Nanobody variants against a SnoaL-like polyketide cyclase

Our target is a SnoaL-like polyketide cyclase from Actinomycetes: MNSFVRQILRLWDEPIVDWAAAETAFHAVYADPVVVNDVKLAVPDLVSRALALQETYEGRTTDIIESFESDGRIALAVRMRGRHVGALATPLGPVAPTGRMVEIRVVDLLTVSGGRVTAITTLSDELSLLRQLDAVALI

Here is the starting nanobody, numbered sequentially along its chain: QLQLVESGGGLVQAGGSMRLSCAASGSVSYYVYGWHRQAPGKQRELVAAIGRRGTYYDDSVKGRFTISRDNTKNTVYLQMNSLKVEDTAVYYCARVDFSGNRATYYWGQGTQVTVSS

Backbone model:
Amino acid sequence: MNSFVRQILRLWDEPIVDWAAAETAFHAVYADPVVVNDVKLAVPDLVSRALALQETYEGRTTDIIESFESDGRIALAVRMRGRHVGALATPLGPVAPTGRMVEIRVVDLLTVSGGRVTAITTLSDELSLLRQLDAVALI
Amino acid sequence: QLQLVESGGGLVQAGGSMRLSCAASGSVSYYVYGWHRQAPGKQRELVAAIGRRGTYYDDSVKGRFTISRDNTKNTVYLQMNSLKVEDTAVYYCARVDFSGNRATYYWGQGTQVTVSS
């Protein structure tokens, strides 16, 4: 298993306690800015995302399904599990906390340069998530 | 639709105190709320955030500013003490929701804070 991949996952899984410390830890892993799904984000934007993630799911765990590395690119597939306890924004609008246990598959494609992630393409199984939350139905 | 309305800004002398309020049109109790500020010619920056697990502060305001919320009034506060001229900015209330692969922000219109020497 790639030790850099483990560092990335640990960074996102560890509870944020101190904002400045979180920014320092994210700066060690990510370029500033980093391009995420074609949008430039600053490191503080990533820390905000990590906080929002940690507030949304209680008891959150992340398991690696697969990871591959070649020529400064990392493909990473993970399975995230947790209890839905925070507000979740979706393309169909916000979903209030449901208390349900959910499982979400996420695929990331990372570009690494100079020892830091410079770009991320990320996809999550949002339809499956909405179905597990009982938040969608066929009409 | 979520609406955020800031109030409490104005003119204050250095060393003084001021409390900003952010009235939300819905519950604040299980969301991530924050105060951001934008000084002239600078980018908007996080000042403080509050979530269910605790509060978070930028180093420049730690020990001087306190974020809090009153869940019965759907209101988030920023208590600002020991104000400095460098704190002069437009202050924005924001809610941050997780959205799959990005944060989604809901912003207020802002309130001006001016600290004079």

Every structure and effect we discuss comes from a computed prediction of the interface, not from measurement.

We begin with G51S, in the binder's CDR2, which is classed as strongly affinity-enhancing in the prediction. Glycine only grazes the target's helical residue E55, whereas serine rests against it and forms a hydrogen bond. A small side chain probably fills space that glycine leaves empty. This candidate becomes the current lead.

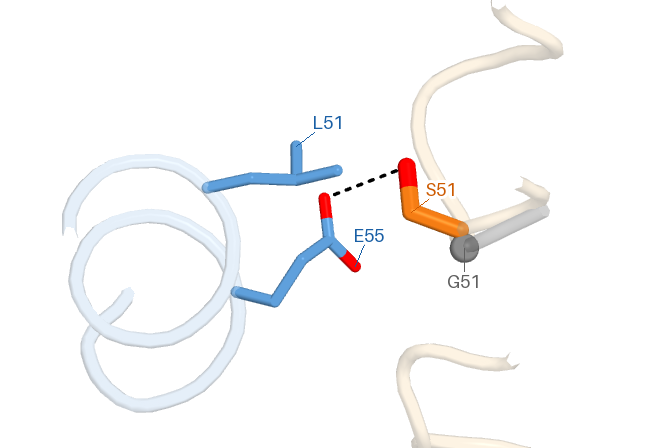
G51S beside target L51 and E55, with the old residue in gray, the new in orange and the target's residues in blue. Only one of the repeated predictions is pictured each time, with dashes for its possible hydrogen bonds; a bond that most other predictions lack is treated as absent in the text.

Next is Y31W in CDR1, a probable impairment, and a large one. Tyrosine touches A87 in a target loop, and tryptophan also reaches target A89 and P94. But binder F98 loses its backbone hydrogen bond to A89, so the bigger ring may disturb how CDR3 meets that loop. We keep the tyrosine.

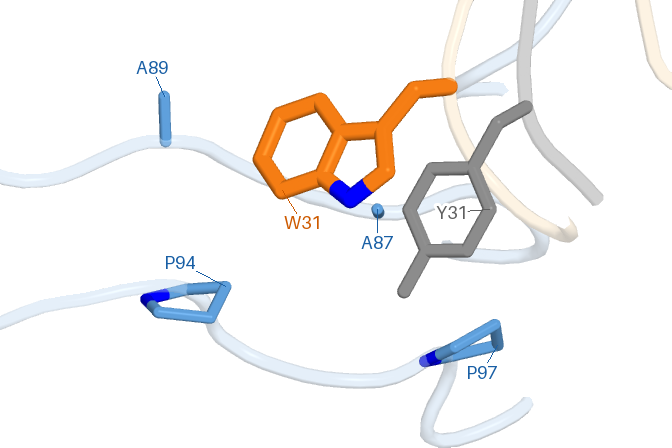
Y31W with target A87, A89, P94 and P97.

From what the model says, F98V in CDR3 likely enhances binding a great deal. Valine keeps phenylalanine's contacts with target A52 and L53 and the backbone bond to target A89, and adds target T56, Y57 and L88. The pose shifts, bringing binder L46 against target P44 and binder Y56 into a hydrogen bond with target E23. The compact, branched side chain seems to let the loop settle more snugly. We carry F98V forward.

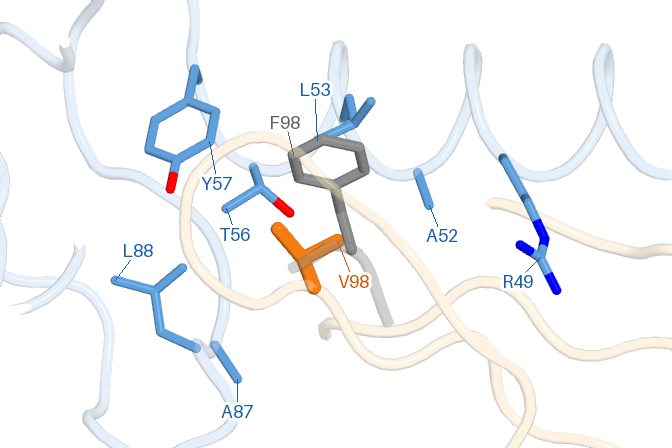
F98V among target A52, L53, T56, Y57 and L88.

The CDR3 mutation N101Y gives a large loss of predicted affinity. Asparagine hydrogen-bonds to target R60, touches target V106 and bonds through its backbone to target S124. Tyrosine lies against V106 and target M80 but makes neither bond. Its ring is plausibly too bulky to let the backbone sit in place, and the current lead stands.

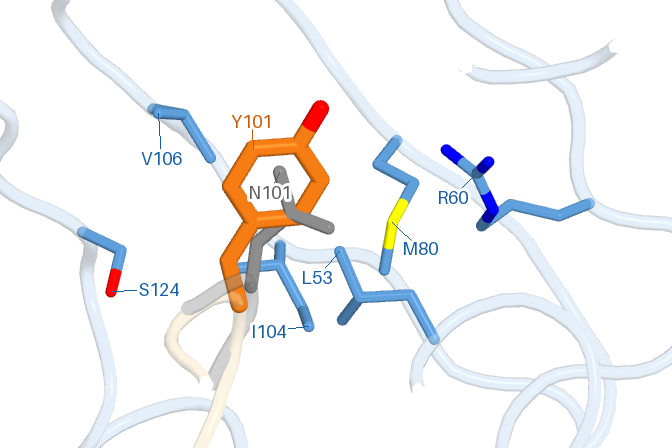
N101Y with target R60, M80, V106 and S124.

R53L, placed in the current lead's CDR2, leaves modelled binding about where it was. Arginine has hydrogen bonds to target Q54 and E55 and a salt bridge to E55, while leucine merely leans on E55. The neighboring binder R52 loses its own salt bridge to E55 too. These polar links look valuable, yet apparently add little, perhaps because water satisfies them about as well. We stay with arginine.

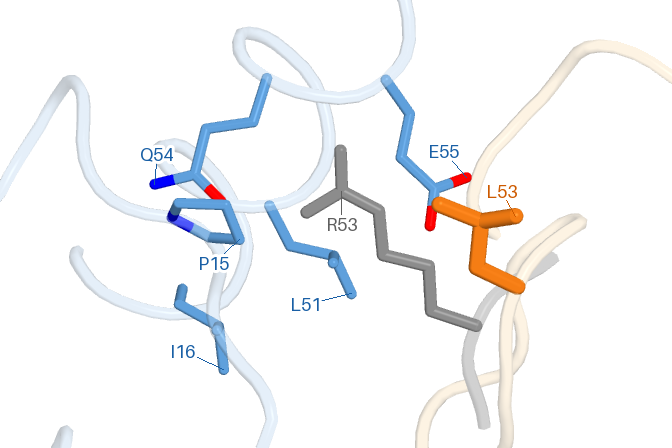
R53L near target I16, Q54 and E55.

With S51A in place, binding is expected to be about the same as for the current lead. Alanine gives up serine's hydrogen bond to target E55, but touches both that residue and target L51. This suggests that the advantage over glycine comes from having a small side chain, more than from the hydroxyl. Serine remains.

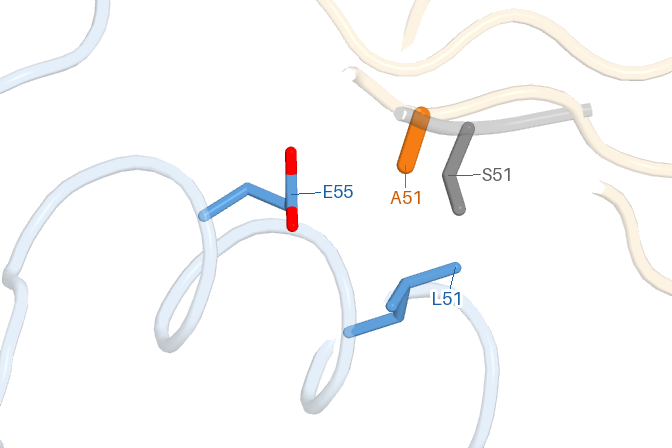
S51A next to target L51 and E55.

At the same position, S51E is classed as sharply affinity-reducing in the prediction. Glutamate keeps the contact with target L51 and finds a hydrogen bond to target Q54, but replaces serine's bond to target E55 with a close approach of two negative charges. Repulsion, possibly with crowding, is the likely cost, and we set this candidate aside.

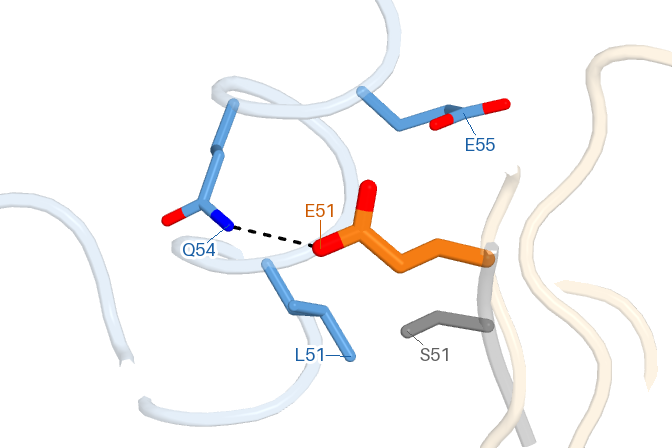
S51E with target L51, Q54 and E55.

R53S is a probable wash for predicted binding. Serine keeps the backbone hydrogen bond to target E55 and adds one from its side chain, while arginine's salt bridge and its bonds to target Q54 disappear. Again, a positive charge seems dispensable here. The current lead is unchanged.

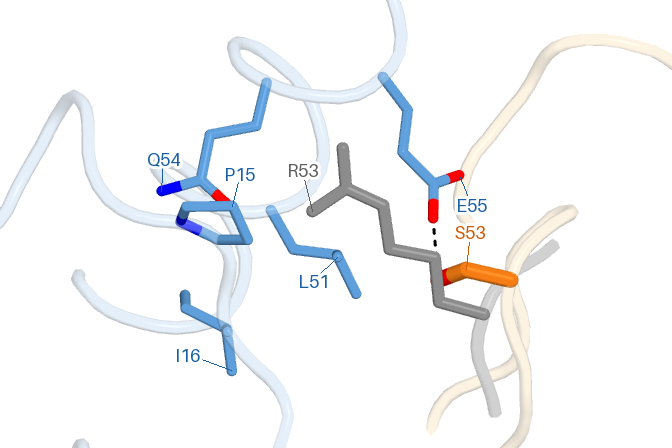
R53S alongside target Q54 and E55.

Back in CDR3, the model says A103L likely diminishes binding severely. Like alanine, leucine rests on target R49 and bonds to it through the backbone, and it also reaches target L53. Elsewhere, binder L46, A49 and Y56 lose their respective links to target P44, W19 and E23. The extra bulk may nudge the whole nanobody out of position, so alanine stays.

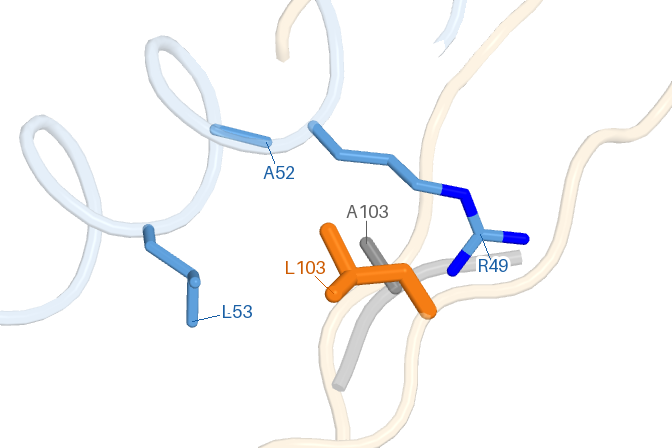
A103L against target R49, A52 and L53.

The CDR2 mutation Y56L brings a loss of predicted affinity. Tyrosine lies against target W19 and hydrogen-bonds to target E23, whereas leucine meets target V17 and L51 instead. Framework contacts with target W19 and P44 go as well. An aromatic ring may be the better partner for the tryptophan, and we retain it.

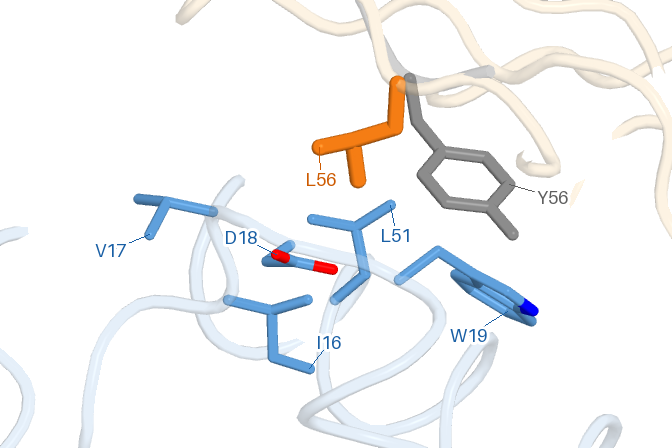
Y56L near target V17, W19 and L51, with the old binder laid onto the new pose.

Y105E, placed in the current lead's CDR3, shifts predicted binding favorably. Tyrosine touches and hydrogen-bonds to target D45, and glutamate trades that for a salt bridge with target R49 on the same helix. Pairing opposite charges is a reasonable explanation, though other contacts move too: binder R52 gains a bond to the backbone of target V85, and binder Y56 loses its bond to target E23. This candidate is now the current lead.

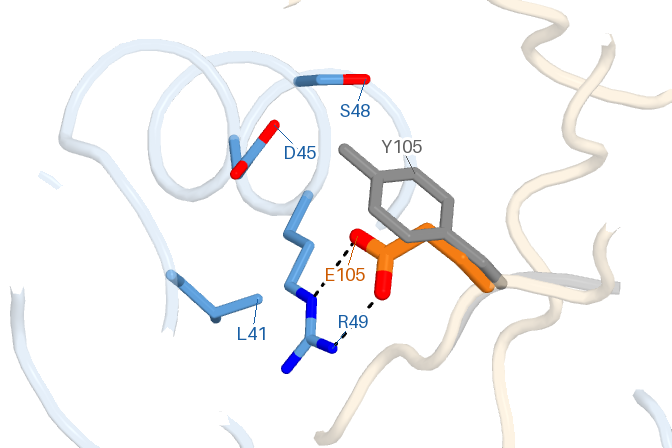
Y105E with target D45, S48 and R49.

With N101S in place, computed binding is about level with the current lead. Serine gives up the hydrogen bond to target R60 and the contacts with target I104 and V106, but preserves the backbone bond to target S124. Recall that tyrosine loses that bond, so modest size and backbone placement may be what count. We keep asparagine.

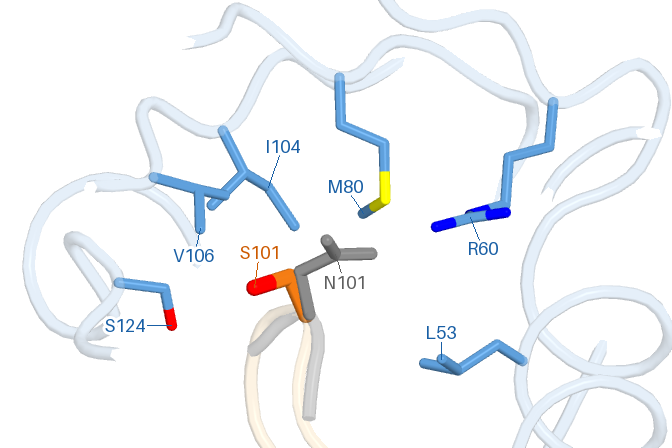
N101S among target R60, I104, V106 and S124.

The prediction puts A103E in the affinity-reducing class. Glutamate makes the same contact and backbone bond with target R49 as alanine, with no salt bridge, and binder R102 loses touch with target T122. The local contacts do not really explain the drop, but together with leucine it suggests a preference for a small residue. The mutation is not kept.

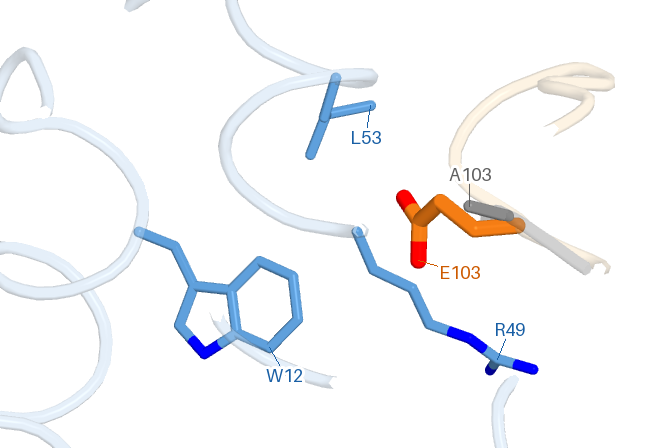
A103E beside target W12, R49 and L53.

R53I comes out of the prediction as a probable wash. In the current lead, arginine only touches target E55 and bonds to it through the backbone. Isoleucine instead meets target I16, V17, D18, W19 and L51, while binder S51 loses its hold on target L51 and E55. The gains and losses may simply cancel, and we leave the current lead alone.

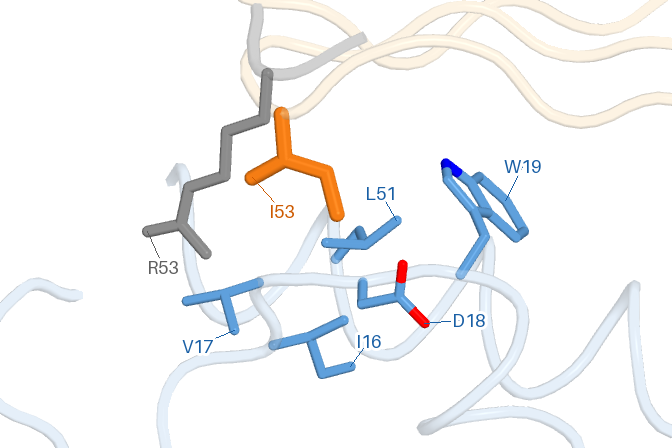
R53I with target I16, V17, D18, W19 and L51, the old binder overlaid on the new pose.

According to the model, R53K likely has no real effect on binding. Lysine reproduces arginine's contact and backbone hydrogen bond with target E55, as we might expect of another long, positive side chain. Arginine stays.

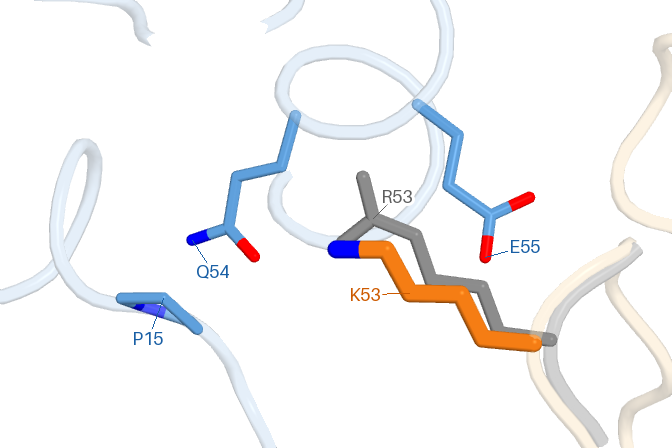
R53K near target P15, Q54 and E55.

The best design overall carries G51S, F98V and Y105E, and is predicted to bind far better than the start, with a confidently modelled interface: QLQLVESGGGLVQAGGSMRLSCAASGSVSYYVYGWHRQAPGKQRELVAAISRRGTYYDDSVKGRFTISRDNTKNTVYLQMNSLKVEDTAVYYCARVDVSGNRATEYWGQGTQVTVSS

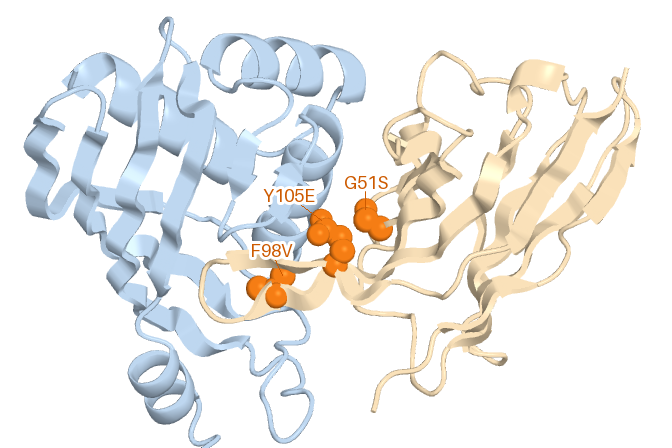
The whole final complex, with the target in pale blue, the binder in pale orange and the side chains changed from the start as orange spheres.

So what does this target want? The predictions favor a binder that fits closely along the target helix bearing R49, A52 and E55, while holding the target loop around A89. On the binder, that means a compact hydrophobic valine at 98, a small serine or alanine at 51, and glutamate at 105 to pair with target R49. They also favor alanine at binder 103, a modest polar residue at 101, and tyrosine at 31 and 56. Binder position 53 tolerates every replacement tried, however impressive arginine's contacts look.

What the predictions disfavor is extra bulk at binder positions 31, 101 and 103, glutamate at 51 or 103, and trading the ring at 56 for leucine. On this surface, a side chain that lets its loop sit well appears to be worth more than one that simply reaches further.